# Fitting an antibody to a mixed surface on an acetyltransferase domain

A site that sets oily side chains beside charged ones poses an awkward chemical problem. A binder has to cover the nonpolar surface, yet any polar group it buries gives up water and needs a partner in return. Here the site belongs to an N-acetyltransferase domain-containing protein from Phycisphaerae, and the binder is an antibody Fv. Nothing was measured at the bench: every structure and binding effect is a computational prediction.

Target: MKPIVVTAEDCYALRSTVLRPNQPKENWTFDTDSDKRALHMALQDDNDDIVAVVSILPETHVDCEGCPWRLRSMAVREDLHGDGLGSMLITAVLGKLNEGVWCTARKHVEGFYLKHGFNTVGKEFMMNNMPHVRMMKLFTPSQNDDA

Starting binder: VH: DVQLQESGPSLVKPSQTLSLTCSVTGDSITSDNWSWIRKFPGNRLEYMGYVTFLGFTVYNPSLKSRISITRDTSKNQYYLDLNSVTTEDTATYYCANKDGEYWGQGTLVTVSA VL: DIVLTQSPATLSVTPGNSVSLSCRASQSISSKLHWYQQKSHESPRLLIKAASERLSGIPSRFSGSGSGTDFTLSINSVETEDFGMYFCQQSYSYPFTFGGGTKLEIK

Here is the predicted structure of the unmutated complex.
Amino acid sequence: MKPIVVTAEDCYALRSTVLRPNQPKENWTFDTDSDKRALHMALQDDNDDIVAVVSILPETHVDCEGCPWRLRSMAVREDLHGDGLGSMLITAVLGKLNEGVWCTARKHVEGFYLKHGFNTVGKEFMMNNMPHVRMMKLFTPSQNDDA
Amino acid sequence: DVQLQESGPSLVKPSQTLSLTCSVTGDSITSDNWSWIRKFPGNRLEYMGYVTFLGFTVYNPSLKSRISITRDTSKNQYYLDLNSVTTEDTATYYCANKDGEYWGQGTLVTVSA
Amino acid sequence: DIVLTQSPATLSVTPGNSVSLSCRASQSISSKLHWYQQKSHESPRLLIKAASERLSGIPSRFSGSGSGTDFTLSINSVETEDFGMYFCQQSYSYPFTFGGGTKLEIK
């Protein structure tokens, strides 16, 4: 399985079914989905069905300085959880970034992002009746930011 | 004031690699996504592929492993390589940004023995 | 691949009259349909993006409508400079595809 670039629309099914079930489209589509600097990535199975998705969007957060990119809507089809698909996608994306990235993660998946070099920012908070944390990963290519 | 210009050979022999350059001025190639599109005789357009602002590539499956799109951010250029060409690859080749807002003038490439 | 079918293939019109060009997608593409004009010896020119959004500098006589599978480019009061080819293009899924084009001829 190899990560591929897809459209925002290719991500909708997993965003809807995995992340925001029974919610209207405005809750799992984003204004930045169509930005020139939006990246949408997926994994396909042998039938060309999309089984995992992630998006990188040009969004900032006041508490995440140095992070012009937001990692958003990481979703893996539930029957395939634990098979390393999320790690494959995030590794491919992080390998191409040359600036910091942040996300808002559900608390119970915080450990996944910690393993990939994110750090927790601030305290957990409730969103959509579920605890979340803000997380960020700074880009440090041979200490280039210390000029 | 973004401008694109194709350059490269106008004649390529069958089985060779077609190589084109797109020079971009007026914006950095790291600020957009950049495409190659071709128009065959008979007015059929084909979206060949593009390279993203981060350097990921997307290729039309009809071109399989024959196509390569690369970029050089220091020269503000991106490139098309199309391997193992046949006379059916004769077309006018355009560079454009992915969303089609800016186009080069196009360059006719003829594949002939 | 998503097939875009344009009709008619050729449309002859007297300047001053209005025309509509059709693009039909083989599956729903939401509003991810774009219209291009290409005059002889010129590069394609994007007229309408996302079904109905006219680009800056495009005359108001051009308009787009539709969603899902059926899309229309309308040209009110065609001018002699409008003669040429018109293509639709979808950006809903890869590979991006073009329609076969409509040739607008001045009668």

Binder residues carry the label VH or VL and are numbered sequentially along each chain, not by an antibody scheme.

In the starting model, VH F53 lies against the target's R37, A38, L39 and W69, VH L54 against its L97, and VH F56 against its V5, L39, M41 and K96. The target's K36 forms salt bridges with VH D32, D99 and E101. The light chain meets the target from V5 to E9. Each round makes one mutation in the reference, meaning the best design so far.

## CDR-H2 and CDR-L3

Round 1. If VH F53->L were adopted, would it be worth keeping for binding?

Prediction: No, binding declines sharply, and the starting design remains the reference. Phenylalanine spans the target's R37, A38, L39 and W69, whereas leucine touches only R37. VH D99 also loses its salt bridge to target K36, though VL S93 gains a hydrogen bond to target D10. Leucine is hydrophobic too, but it seems to lack the reach and flat face needed to cover this patch.

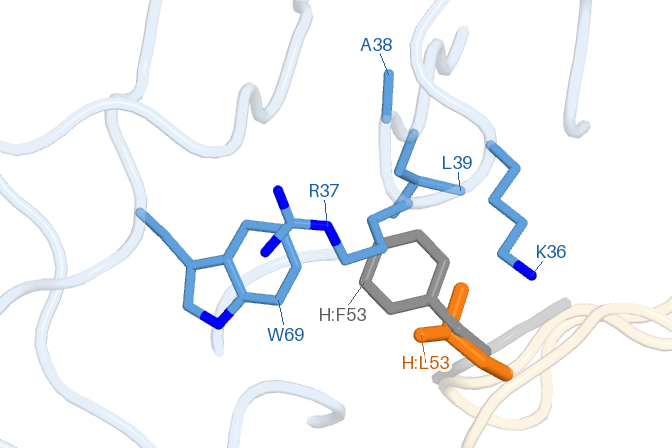
VH F53->L beside target K36, R37, A38, L39 and W69, with the old side chain in gray, the new one in orange and target residues in blue. Each close-up shows one of several predicted models, with close polar atoms joined by dashes; the discussion ignores those that don't recur across predictions.

Round 2. Does VL Y94->L reduce the binder's affinity for the target?

Prediction: No, it raises it, and this variant becomes the reference. Tyrosine in this CDR-L3 position rests against the target's V5, V6 and T7. Leucine keeps V6 and T7 but lets go of V5, as does VH T52. Lost contacts do not explain a gain, although a smaller aliphatic side chain may sit more comfortably against these short target side chains.

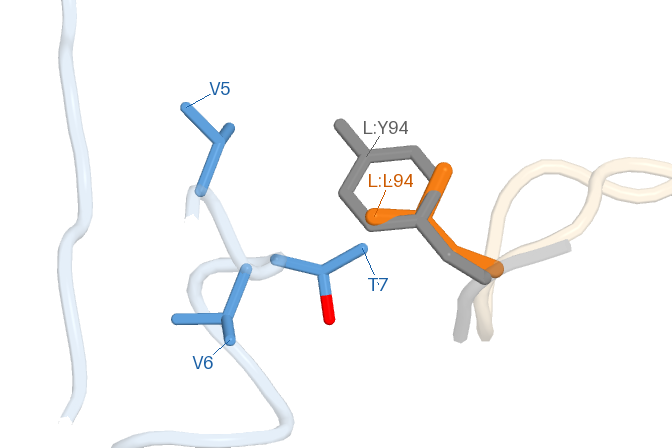
VL Y94->L beside target V5, V6 and T7.

Round 3. Is VH F53->M a gain, a loss or neutral for binding?

Prediction: A large loss, so the reference stands. Methionine touches the target's K36 and R37 but leaves A38, L39 and W69, which the ring covered. VH L54 comes away from target L97, and VH D99 and E101 lose their salt bridges to K36. A flexible chain is apparently a poor substitute for a rigid ring, which may help hold neighbouring contacts in place.

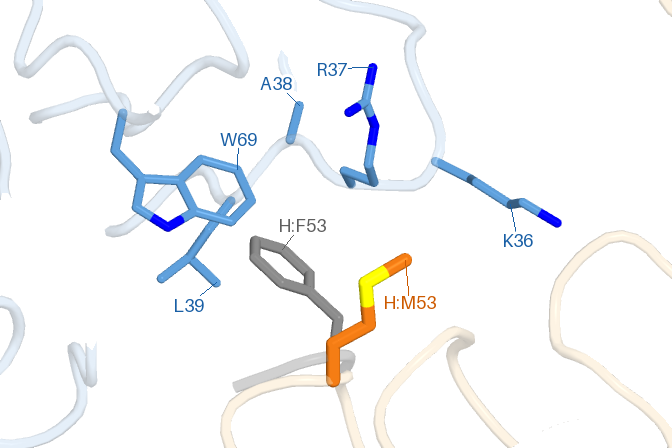
VH F53->M beside target K36, R37, A38, L39 and W69.

Round 4. Is binding to the target enhanced by VH F53->E?

Prediction: No, it is greatly diminished, and the mutation is dropped. The model cannot place this variant on the target with confidence, so there are no new contacts to read. Glutamate could in principle pair with target R37, but it probably cannot replace the ring against nonpolar A38, L39 and W69, where a charge would be costly to bury.

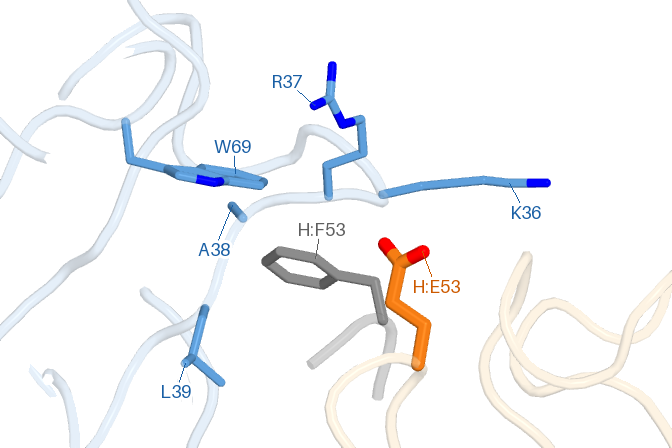
VH F53->E with target K36, R37, A38, L39 and W69.

Round 5. Would VL S93->H be worth adopting for the sake of binding?

Prediction: Yes, binding improves, and the reference now carries VL H93 along with VL L94. Serine in this CDR-L3 position only grazes target T7, while histidine hydrogen-bonds to target D10. The longer side chain plausibly brings a donor within easy reach of that carboxylate.

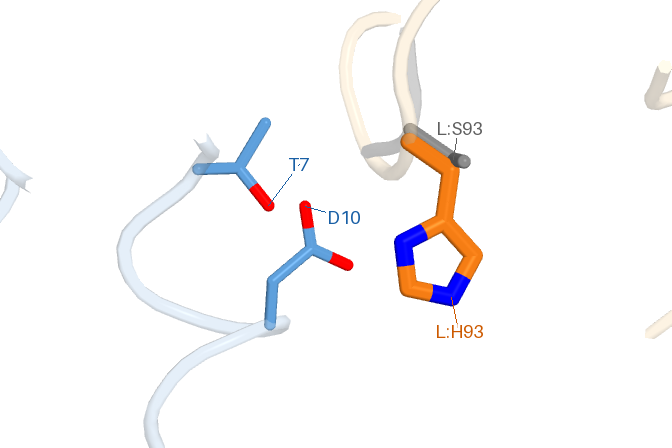
VL S93->H beside target T7 and D10.

## The edges of CDR-H1 and CDR-H3

Round 6. Does VH S31->N lower affinity for the target?

Prediction: No, it leaves it about as it is, and serine stays. Both side chains merely brush the target's K36 and R37. This CDR-H1 position appears too peripheral for an exchange of small polar residues to matter.

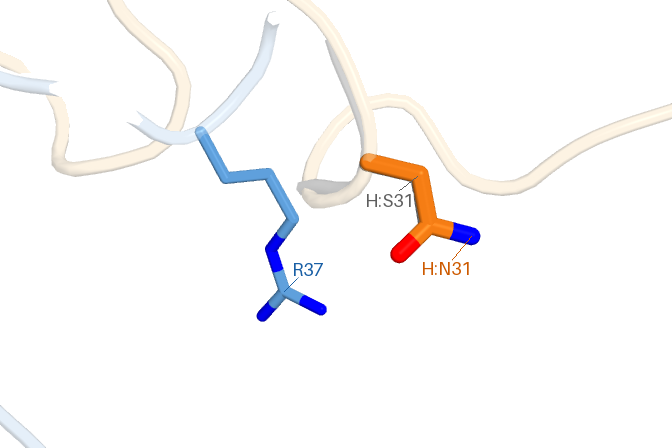
VH S31->N beside target R37.

Round 7. How should VH K98->R be labelled for binding: gain, loss or neutral?

Prediction: Neutral, so the reference is unchanged. Lysine in this CDR-H3 position has no lasting contact with the target, and arginine only skims its D35 and K36. The positive charge is conserved and no salt bridge to D35 forms, which is consistent with so little effect.

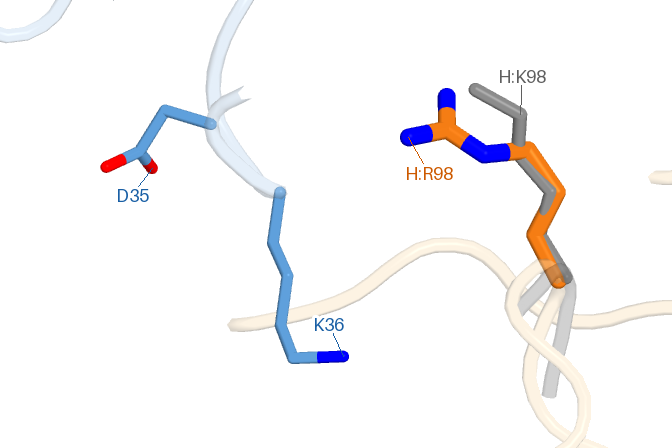
VH K98->R near target D35 and K36.

## The tip of CDR-H2

Round 8. Does VH L54->Q enhance binding?

Prediction: No, binding is diminished, and leucine stays. Glutamine keeps leucine's contact with target L97, adds target L39 and hydrogen-bonds to the backbone of target R37. The backbone of VH G55 also bonds to target K96. However, VH F53 slips off the target's A38 and L39, and VH D32 no longer nestles against its K36. The new polar contacts seem to come at the expense of more valuable packing next door.

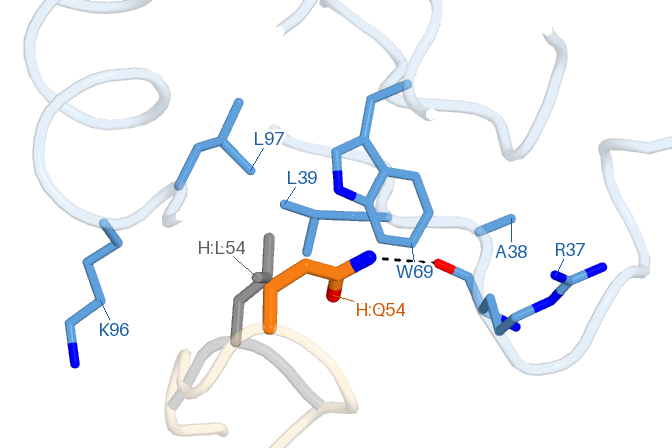
VH L54->Q among target R37, A38, L39, W69, K96 and L97.

Round 9. If VH F56->Y were adopted, would binding benefit?

Prediction: No, binding declines steeply, and the mutation is set aside. Tyrosine keeps phenylalanine's contacts with the target's V5, L39, M41 and K96, and adds a hydrogen bond to the backbone of target A92. Those contacts do not account for the loss. One possibility is that the hydroxyl crowds a snug, largely nonpolar space, or costs more to strip of water than its bond repays.

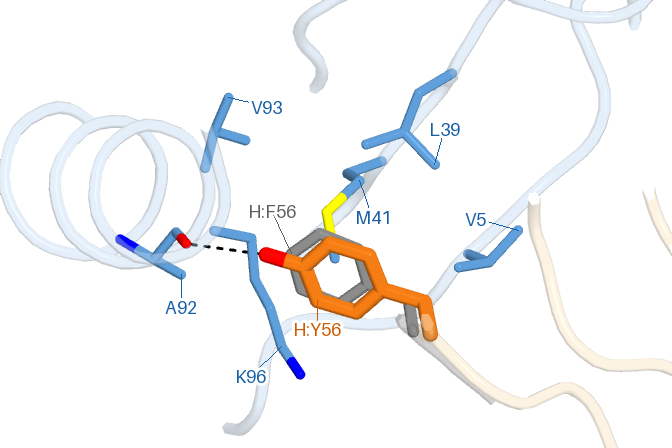
VH F56->Y among target V5, L39, M41, A92, V93 and K96.

Round 10. Does VH L54->S reduce affinity?

Prediction: Yes, it reduces it greatly, and the reference holds. Leucine leans on target L97, but with serine no reliable bound arrangement emerges. Both polar replacements fall short of leucine, and the shorter one fares worse. That suggests the position needs enough length to reach L97, preferably with a nonpolar end.

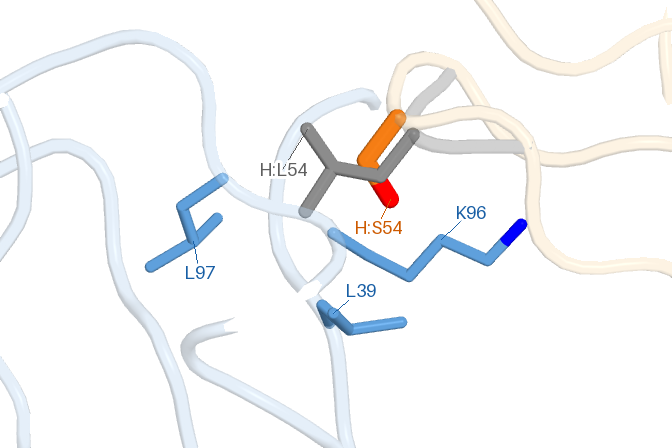
VH L54->S with target L39, K96 and L97.

Round 11. Does VH F53->N count as a gain, a loss or neutral for binding?

Prediction: A large loss, and phenylalanine stays. Asparagine retains target R37 but gives up A38, L39 and W69. VH L54 picks up target L39, while VH D99 loses its salt bridge to target K36 and VH K64 comes close to the like charge of target K2. Aliphatic, acidic and amide replacements all fare badly here, which points to the ring's size and shape as what matters.

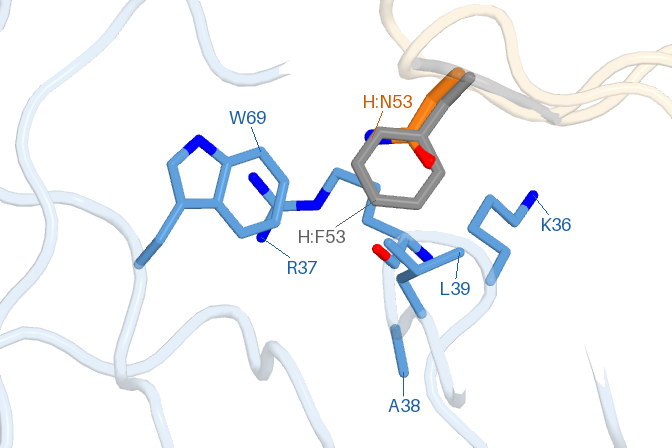
VH F53->N beside target K36, R37, A38, L39 and W69.

## Around the target's K36 and V5

Round 12. Is binding enhanced by VH N97->D?

Prediction: No, it is essentially unaltered, and the mutation is not carried forward. Asparagine in this CDR-H3 position has only glancing contact with target K36, whereas aspartate forms a salt bridge with it. That lysine already pairs with VH D32, D99 and E101, so another acid may add little beyond offsetting its own loss of water.

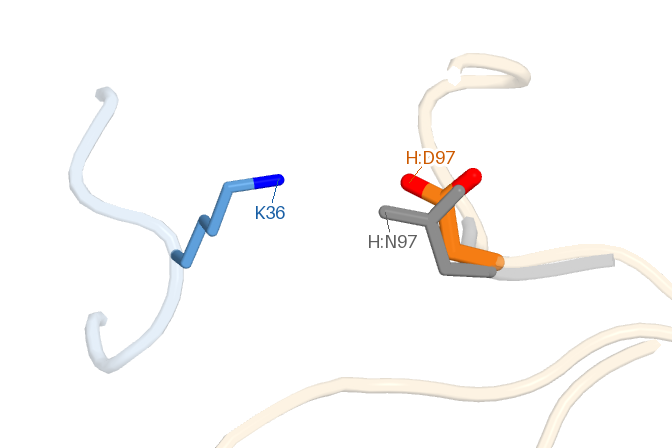
VH N97->D beside target K36.

Round 13. Would VH D32->Y be worth keeping for binding purposes?

Prediction: No, binding declines markedly, so aspartate stays. Tyrosine in this CDR-H1 position still lies against target K36 but cannot form aspartate's salt bridge. VH D99 loses its bridge to K36 as well, and VH F53 loses touch with target A38. The missing charge and the added bulk may both contribute, and this mutation cannot separate them.

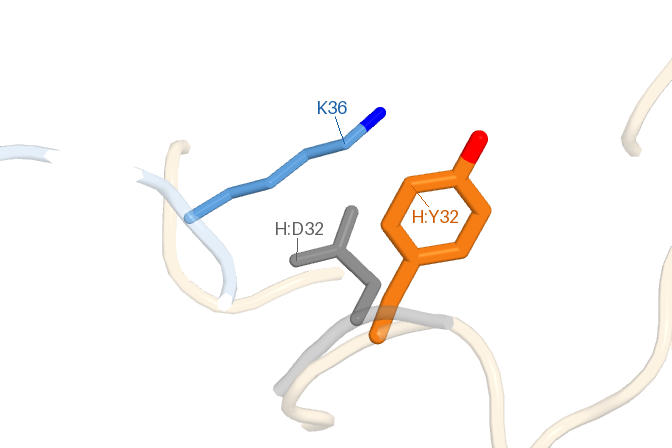
VH D32->Y beside target K36.

Round 14. Does VH Y50->M reduce the binder's affinity?

Prediction: No, it raises it, and this variant becomes the reference. Tyrosine and methionine in this CDR-H2 position both make only slight contact with target V5. The visible difference is in the other chain, where VL L94 now rests against V5. A slimmer, more flexible side chain may give that leucine room to settle, so the benefit is probably indirect.

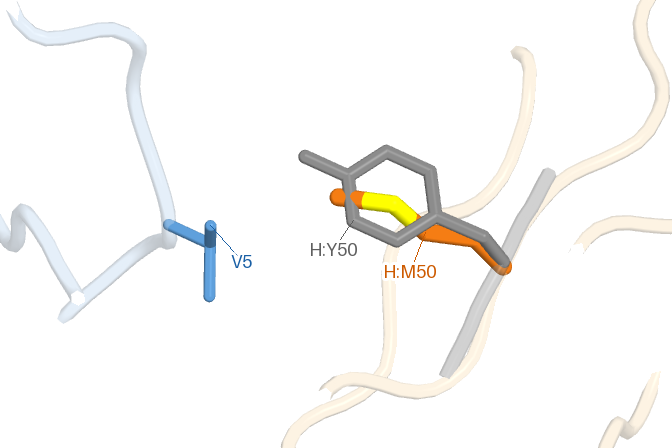
VH Y50->M near target V5.

## The whole interface

The best design overall combines VL Y94->L, VL S93->H and VH Y50->M. It is predicted to bind far better than the starting design, and its interface is modelled with confidence.

Final binder: VH: DVQLQESGPSLVKPSQTLSLTCSVTGDSITSDNWSWIRKFPGNRLEYMGMVTFLGFTVYNPSLKSRISITRDTSKNQYYLDLNSVTTEDTATYYCANKDGEYWGQGTLVTVSA VL: DIVLTQSPATLSVTPGNSVSLSCRASQSISSKLHWYQQKSHESPRLLIKAASERLSGIPSRFSGSGSGTDFTLSINSVETEDFGMYFCQQSYHLPFTFGGGTKLEIK

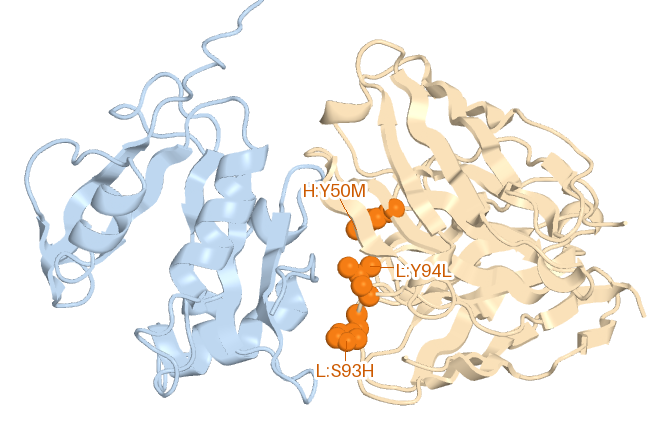
The final complex, with the target in pale blue, the binder in pale orange and the side chains that differ from the start as orange spheres.

What does this target want from a binder? The predictions favor a nonpolar core in CDR-H2: phenylalanine at VH 53 across the target's R37, A38, L39 and W69, leucine at VH 54 against its L97, and phenylalanine at VH 56 against its V5, L39, M41 and K96. Beside that core, they favor aspartate at VH 32 to pair with target K36. VH D99 and E101 share that lysine, and VL K32 pairs with target E9, though these binder positions are untested.

Along the target's N-terminal stretch, the predictions favor leucine at VL 94 against V5, V6 and T7, methionine nearby at VH 50, and histidine at VL 93 to hydrogen-bond with D10. They argue against removing the ring at VH 53, putting polar side chains at VH 54, adding a hydroxyl at VH 56 or trading the acid at VH 32 for a bulky ring. Conservative swaps at VH 31 and 98, or an extra acid at VH 97, offer little. A new hydrogen bond or salt bridge is no guarantee of better predicted binding here, especially if it disturbs the packing around it.